# Nanobody design against Prochlorococcus PurS

The target is phosphoribosylformylglycinamidine synthase subunit PurS from Prochlorococcus.

Target sequence: MDQFAVKVFVRLRPSVLDPAGEATKSASIKLGAEGIKSLRIGKMIEVKIEGDGENEVREKIDLLCDRLFANTVIEDYEYSLEKL

Starting nanobody, numbered sequentially along the chain: QVQLVESGGGSVQAGGSLRLSCAASGKTFELRWMGWFRQAPGKEREGVAALNLAFDSIYYADSVKGRFTVSLDNAKNTVYLQMNSLKPEDTALYYCAAAERSGGYWENPKRYDYWGQGTQVTVSA

Structure prediction before any mutation:
């Protein structure tokens, strides 16, 4: 069994309203950062996982991303995988 | 519905170059991935290169890194595969593929929703 480090990036699709991003943009402007044209917030999920090779791990991570880590109706995701 | 049409295949000698094109038509605005796969006789279809349109990420198979370049033109409906320093091992039927689903690993053909008919690339020793 090999160990892998996985970083999953999840963010709202560009067409989806991001209320947290808009609120954060407003607060940043009040703090003096008036040049901000857009601000959107996502999440990064770090996973350590064991498996028999990269293909098995990718299938498990795909399942988790599709069913749990992201709402794929309104979010996009991408991940990187590194053998430890 | 999206339709993909490949062109640009042909025969070249080793060391030569070819440029493949994949024209997408239909409801292309929802696409999240576009990429290239290939299948040699007696082998399984394998990923060559892909663009993650949602994250502006580009992926290549290790066997083609430094020799192949994928690009998207300004219309964003045509993807190119520039193939340089071609080897006999690159001989295969090349397919364009596209997906509306944003995630997943780029080499997994099961995650692609649309496929072209394929264009043959033959590289002579």
């Amino acid at each position: 069994m090999d160990q892998f480090a996985v970083k999953v990036f999840v963010r709202l699709r560009p067409s989806v309203l991001d209320p947290a991003g808009e609120a954060t943009k407003s607060a940043s402007i009040k703090l003096g950062a008036e040049g901000i044209k857009s601000l959107r917030i996502g999440k990064m999920i770090e996973v350590k996982i064991e498996g028999d090779g990269e293909n098995e791990v990718r299938e498990k991570i795909d399942l988790l991303c599709d069913r749990l880590f992201a709402n794929t109706v309104i979010e996009d995701y991408e991940y990187s995988l590194e053998k430890l | 519905q999206v339709q993909l049409v490949e062109s640009g295949g042909g025969s070249v000698q080793a060391g030569g170059s070819l440029r493949l094109s994949c024209a997408a038509s239909g409801k292309t605005f929802e696409l999240r991935w576009m990429g290239w796969f290939r299948q040699a006789p007696g082998k399984e279809r394998e990923g060559v290169a892909a663009l993650n349109l949602a994250f502006d990420s580009i992926y290549y198979a290790d066997s083609v890194k430094g020799r192949f370049t994928v690009s998207l033109d300004n219309a964003k409906n045509t993807v190119y595969l520039q193939m340089n320093s071609l080897k006999p091992e690159d001989t295969a039927l090349y397919y364009c593929a596209a997906a509306e689903r944003s995630g997943g690993y780029w080499e997994n053909p099961k995650r692609y929703d649309y496929w072209g008919q394929g264009t043959q690339v033959t590289v002579s020793a």

All structures and binding outcomes here come from computation, not from measurement.

## CDR3 and the target helix

Step 1 changes Trp33 to Ile in CDR1 and Tyr105 to Asn in CDR3, which is predicted to improve binding. Position 33 has no steady target contact either way. Asn105 lies against the target's helical Arg58, as the tyrosine did, and adds a backbone hydrogen bond to target Asp62. Elsewhere, the backbone of binder Glu100 bonds to target Arg13, while binder Asn52 releases target Glu78. A smaller residue at 105 may let the loop approach the helix, though neither mutation is tested alone. Both enter the working design.

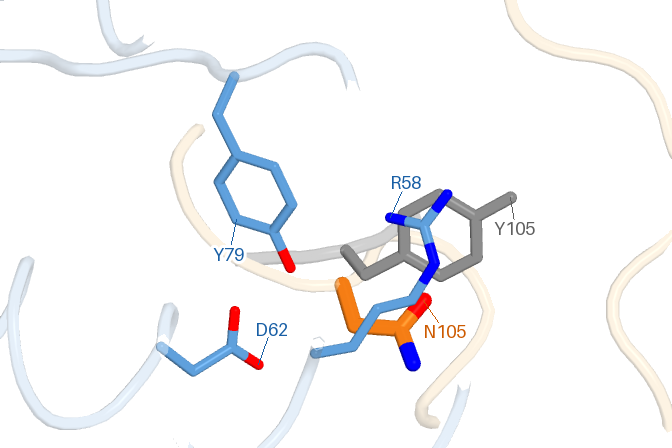
Tyr105 to Asn near target Arg58, Asp62 and Tyr79, with the old side chain gray, the new one orange and target residues blue. The close-ups each come from a single predicted structure, whose polar contacts are dashed; only those that persist from model to model count as bonds in the text.

Step 2, Arg101 to Ser in CDR3, leaves predicted binding about the same. The arginine's salt bridge with target Asp66 disappears, as does a backbone hydrogen bond between binder Gly103 and target Tyr77. These contacts seem dispensable, but the working design keeps Arg101.

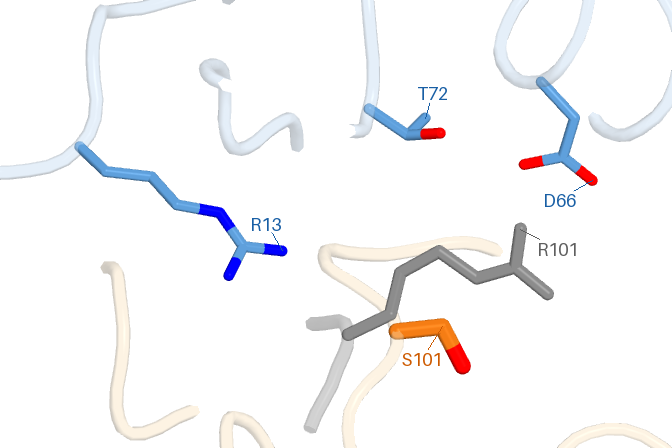
Arg101 to Ser, with target Arg13, Asp66 and Thr72.

With Gly103 to Ile in step 3, the modelled interaction gets stronger. The isoleucine only grazes target Asp62 and Tyr77, and gives up glycine's backbone bond to the latter. Its neighbours shift: Ser102 gains packing and a backbone hydrogen bond with target Tyr77, and the Gly104 backbone switches from that tyrosine to Asp62. Binder Glu100 and Arg111 lose hydrogen bonds to target Arg13 and Tyr77, respectively. Isoleucine restricts the backbone more than glycine, so the benefit may come from shaping the loop. Ile103 is carried forward.

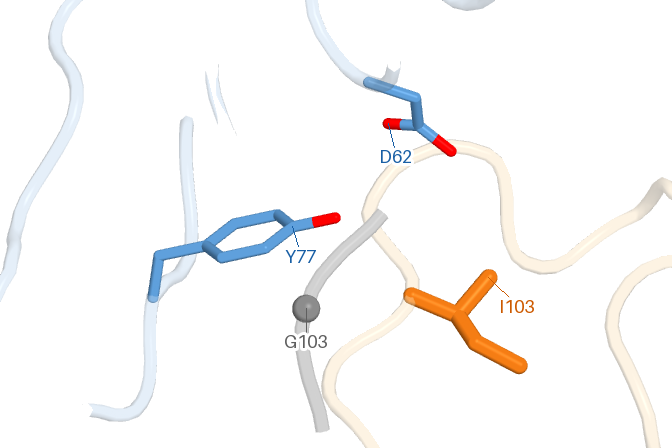
Gly103 to Ile, with target Asp62 and Tyr77.

## CDR2, position 102 and the target strands

Step 4 combines Asn52 to Ile, Phe55 to Gly and Tyr59 to Asp in CDR2 with Ser102 to Asn, and is strongly disfavored by the calculation. No reliable bound arrangement emerges. Asn52 made only glancing contact, but Phe55 covered target Phe9, Arg11, Asp76, Tyr77 and Glu78, a patch glycine cannot fill. Tyr59 hydrogen-bonded to target Glu78, which aspartate would probably repel.

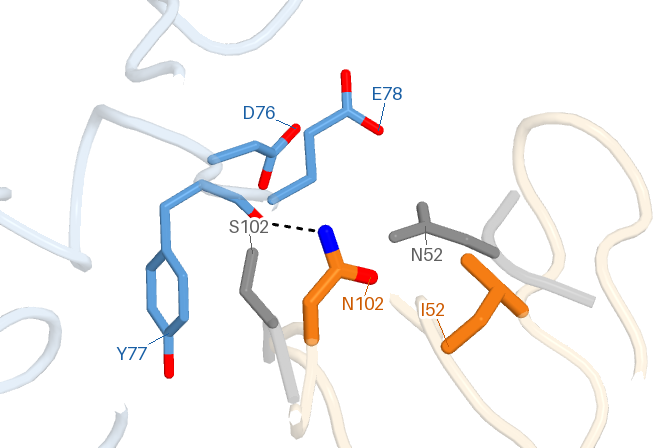
Ser102 to Asn and Asn52 to Ile, with target Asp76, Tyr77 and Glu78.

Phe55 to Met with Ser102 to Trp, step 5, is expected to give a much weaker binder. The model cannot place it with confidence. Methionine lacks the flat ring that rested on the strands, and tryptophan may be too bulky where serine bonded closely to target Tyr77. Either could be responsible.

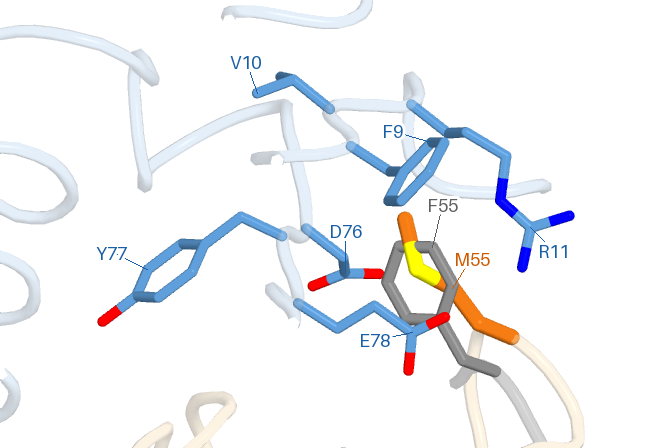
Phe55 to Met, with target Phe9, Val10, Arg11, Asp76, Tyr77 and Glu78.

In step 6, Phe55 to Leu, Ser57 to Thr, Tyr59 to His and Glu100 to Leu are together predicted to impair binding severely. Leu55 covers most of the old patch and bonds to target Arg11 through its backbone, but misses Phe9. Thr57 and His59 preserve the hydrogen bonds to target Glu78, while position 100 loses its faint contact with Arg13. Despite new bonds to target Glu78 and Asp76, the backbones of binder Ala54, Ser102 and Gly104 all lose theirs. Similar side chains apparently do not guarantee the same loop fit.

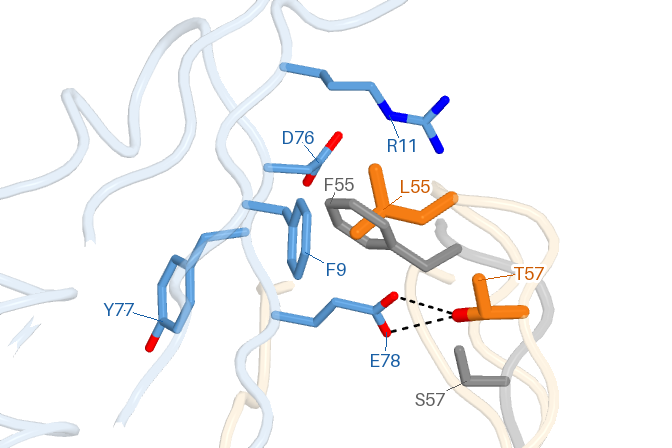
Phe55 to Leu and Ser57 to Thr, with target Phe9, Arg11, Asp76, Tyr77 and Glu78.

Step 7 tests Ser102 to Asn alone, and the modelled interaction is essentially unchanged. Asparagine retains serine's packing and hydrogen bonds with target Tyr77, and also packs and bonds with Asp76. Its tolerance here suggests that the other mutations drove the loss in step 4. Ser102 stays.

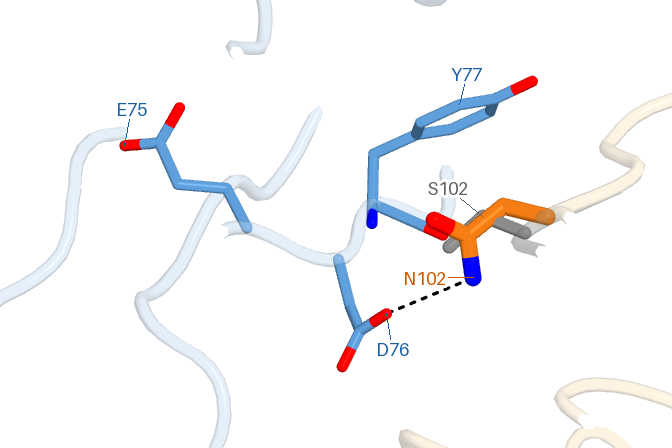
Ser102 to Asn, with target Glu75, Asp76 and Tyr77.

## The helix's acidic face and the interface rim

Step 8 brings Glu30 to Asp in CDR1, Ile58 to Glu in CDR2, and Glu107 to Leu and Arg111 to Lys in CDR3, a set favored by the calculation. Arg111 formed salt bridges with target Asp62 and Asp66, whereas Lys111 pairs with Glu59 and Asp62, further along the helix. Binder positions 58 and 107 have no steady contact before or after, and Asp30 loses the glutamate's salt bridge to target Arg13. Repositioning the positive charge may help, as may removing Glu107 near an acidic target, but neither effect is isolated. The whole set joins the working design.

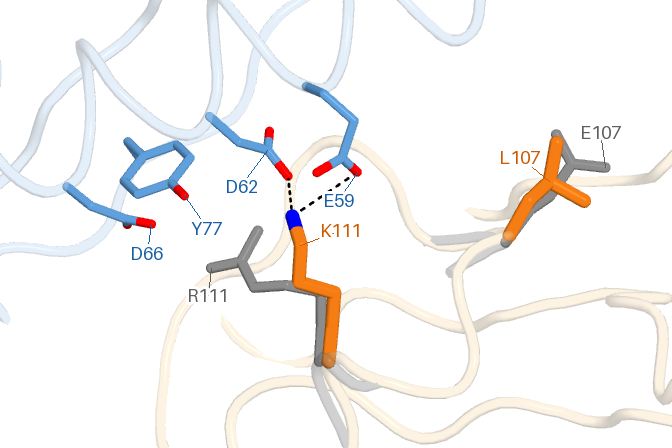
Arg111 to Lys and Glu107 to Leu, with target Glu59, Asp62, Asp66 and Tyr77.

## Across the strands and helix

The modelled interaction gets far weaker in step 9, with Phe55 to Arg, Ser57 to Val, Tyr59 to Asn and Ser102 to Asn. No convincing complex forms. Arginine would bring positive charge beside target Arg11, valine cannot replace serine's hydrogen bond to Glu78, and Asn59 may be too short to reach that carboxylate.

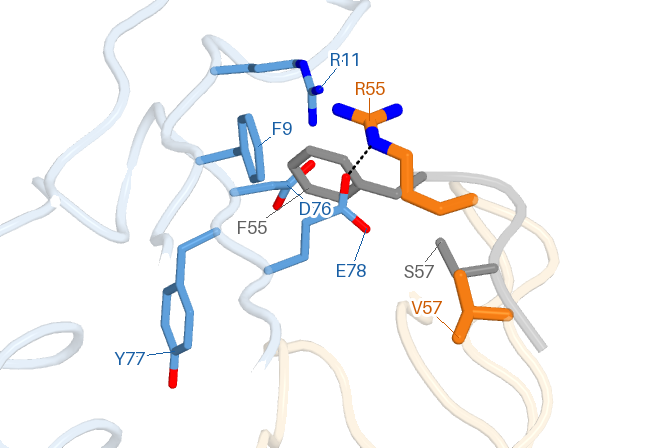
Phe55 to Arg and Ser57 to Val, with target Phe9, Arg11, Asp76, Tyr77 and Glu78.

Step 10 makes Ile33 to Ala, Ile103 to Gly, Pro109 to Glu and Lys111 to Arg, and is expected to yield a far weaker binder. Positions 33 and 109 remain without steady contact. Arg111 leaves target Glu59 and Asp62 for Asp66 and Tyr77, and Gly103 only brushes Tyr77. Binder Ser102 trades its bonds with target Tyr77 for contacts at Arg13, Thr72 and Glu75, while Gly104 loses its backbone bond to target Arg58. Adding glycine and removing proline may loosen CDR3, which would fit step 3.

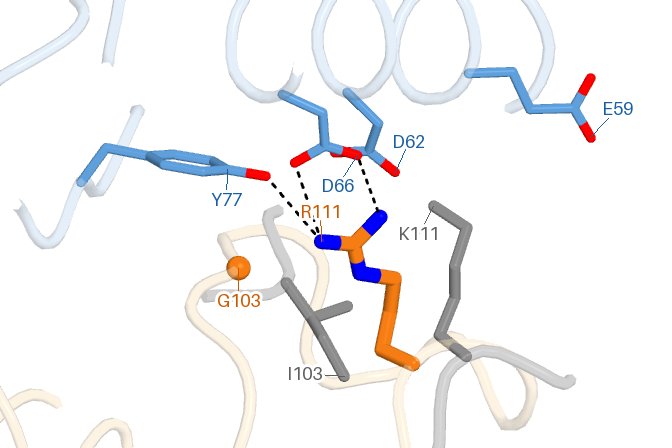
Lys111 to Arg and Ile103 to Gly, with target Glu59, Asp62, Asp66 and Tyr77.

Step 11, Phe55 to Tyr with Gly104 to Gln, is heavily disfavored by the calculation. The binding position becomes uncertain. Tyrosine adds only a hydroxyl, though the strand patch may lack room for it. The Gly104 backbone bonded to target Arg58 and Asp62, a close approach that a side chain could obstruct.

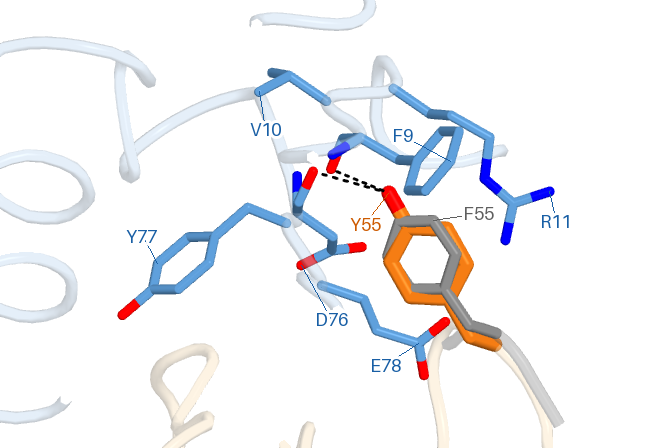
Phe55 to Tyr, with target Phe9, Val10, Arg11, Asp76, Tyr77 and Glu78.

Tyr59 to His, Arg101 to Lys, Asn105 to Asp and Asn108 to Ala make up step 12, which is predicted to impair binding greatly. His59 hardly reaches target Glu78, and Lys101 gains only a slight touch on Arg13. In the working design, Asn105 hydrogen-bonds to target Asn55 and Glu59, and through its backbone to Asp62 and Tyr79. Asp105 keeps only the Asp62 bond and packing on Arg58. Binder residues 108 and 111 also lose their hold on target Glu59. Replacing amide donors with a carboxylate and a methyl group plausibly unravels the network around this glutamate.

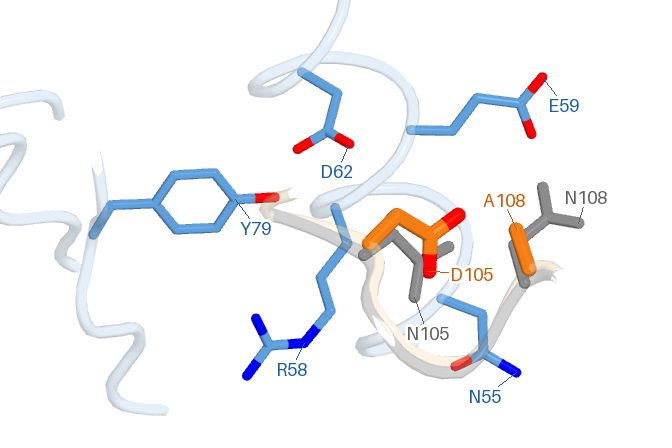
Asn105 to Asp and Asn108 to Ala, with target Asn55, Arg58, Glu59, Asp62 and Tyr79.

For step 13, Phe55 to Trp, Arg101 to Lys, Ser102 to Asn and Gly104 to Glu, the modelled interaction gets much weaker. No dependable docking is found. Arg101 had no steady contact by this point, and Asn102 was tolerated earlier. Likelier causes are the larger ring on the strand patch and a new negative charge beside target Asp62.

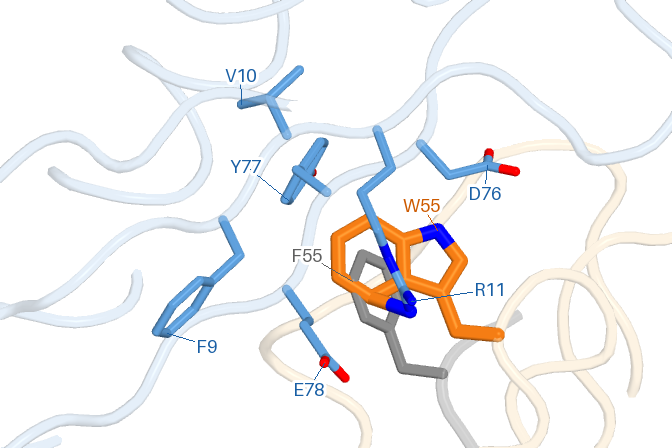
Phe55 to Trp, with target Phe9, Val10, Arg11, Asp76, Tyr77 and Glu78.

Ser102 to Ile alone, in step 14, is predicted to impair binding. Isoleucine still rests on target Tyr77 but loses serine's hydrogen bonds to it, and a new bond from binder Asn52 to that tyrosine's backbone does not compensate. Alongside step 7, this suggests that position 102 needs a polar group as well as packing.

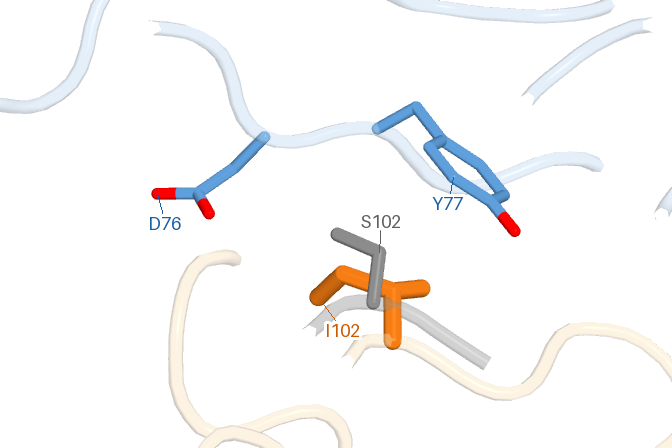
Ser102 to Ile, with target Asp76 and Tyr77.

Step 15 pairs Phe55 to Asp with Gly104 to Asn, giving what is expected to be a much weaker binder. Its placement is unresolved. Aspartate removes the ring and sets negative charge near target Asp76 and Glu78, while asparagine may crowd the backbone's approach to Arg58 and Asp62.

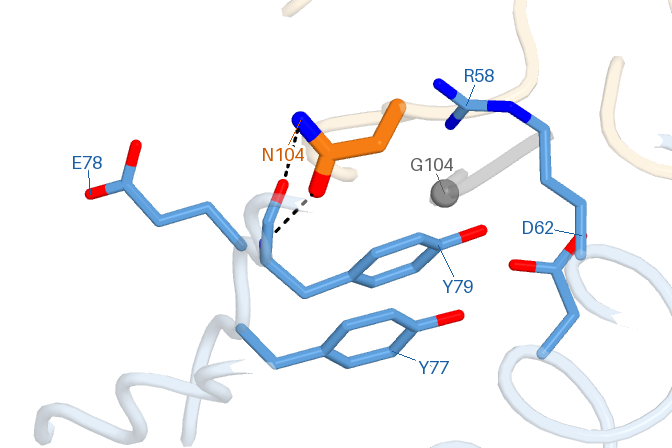
Gly104 to Asn, with target Arg58, Asp62, Tyr77, Glu78 and Tyr79.

## Around target Asp76 and Glu78

The calculation strongly disfavors step 16, Ala54 to Lys and Ser57 to Tyr in CDR2. It finds no trustworthy binding mode. Ala54 sat against target Asp76 with its backbone bonded to Arg11, and Ser57 bonded to Glu78. Although lysine and tyrosine can both interact with carboxylates, one or both may be too large here.

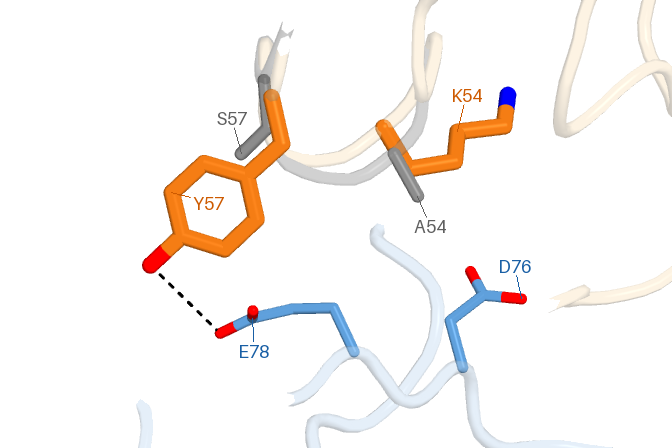
Ala54 to Lys and Ser57 to Tyr, with target Asp76 and Glu78.

In step 17, Ser57 to Asp, Tyr59 to Phe, Ser102 to Tyr and Ile103 to Thr are predicted to impair binding sharply. The complex cannot be modelled reliably. The CDR2 mutations remove the hydroxyls that bonded to target Glu78 and put a like charge beside it. Tyr102 may also crowd target Tyr77, while the contribution of Thr103 is unclear.

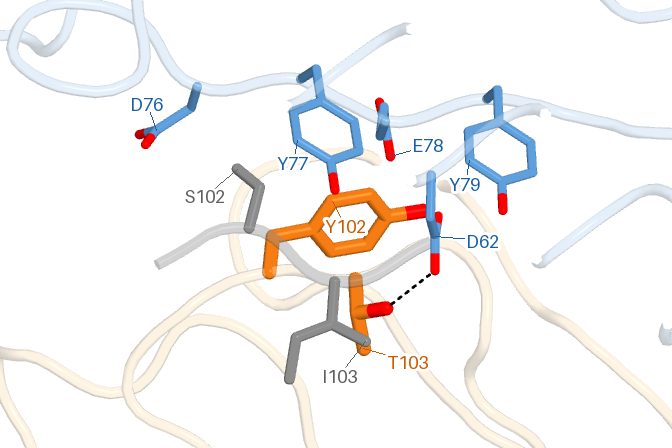
Ser102 to Tyr and Ile103 to Thr, with target Asp62, Asp76, Tyr77, Glu78 and Tyr79.

With Arg32 to Phe in CDR1, step 18, the modelled interaction gets weaker. Phenylalanine avoids the like-charge encounter with target Arg13, but replaces a salt bridge to Asp76 with packing alone. Binder Ser102 swaps its backbone bond to target Tyr77 for a hydrogen bond to Asp76, and binder Ala54 and Phe55 lose packing on Asp76 and Phe9, respectively. The salt bridge seems to outweigh the repulsion and may steady the adjacent loops.

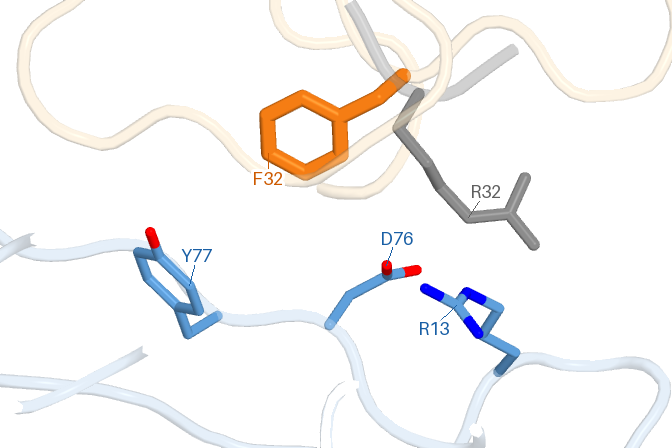
Arg32 to Phe, with target Arg13, Asp76 and Tyr77.

## The whole interface

The best design carries the mutations from steps 1, 3 and 8. It has a confidently modelled interface and is expected to be a far stronger binder than the starting nanobody.

Final sequence: QVQLVESGGGSVQAGGSLRLSCAASGKTFDLRIMGWFRQAPGKEREGVAALNLAFDSEYYADSVKGRFTVSLDNAKNTVYLQMNSLKPEDTALYYCAAAERSIGNWLNPKKYDYWGQGTQVTVSA

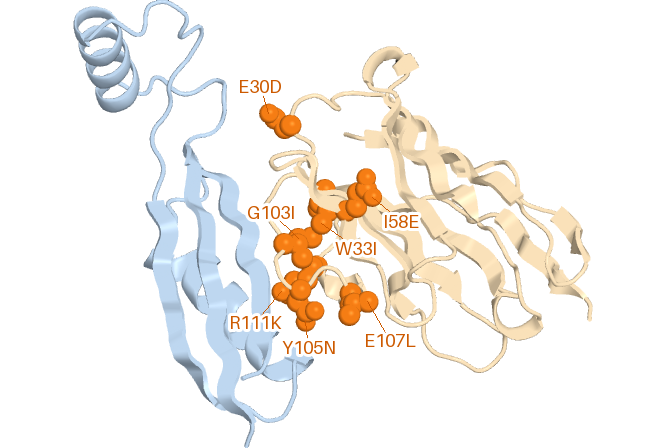
The final complex, with the target pale blue, the binder pale orange and side chains that differ from the start as orange spheres.

On the target's strands, the predictions favor phenylalanine at binder position 55, small Ala54 beside it, hydroxyl donors at 57 and 59 for target Glu78, and Arg32 for target Asp76. Every variant replacing Phe55 is strongly disfavored, though each carries other mutations too. Position 102 suits a compact polar residue, serine or asparagine, that can bond to target Tyr77.

At the helix, they favor isoleucine over glycine at 103. They also favor designs with Gly104 approaching target Arg58 and Asp62, amides at 105 and 108 for target Glu59, and Lys111 pairing with Glu59 and Asp62, although these positions are only varied in combination. The calculations argue against bulk at 54, 57, 102 and 104, against losing hydrogen-bond donors, and against placing negative charge directly opposite the target's carboxylates.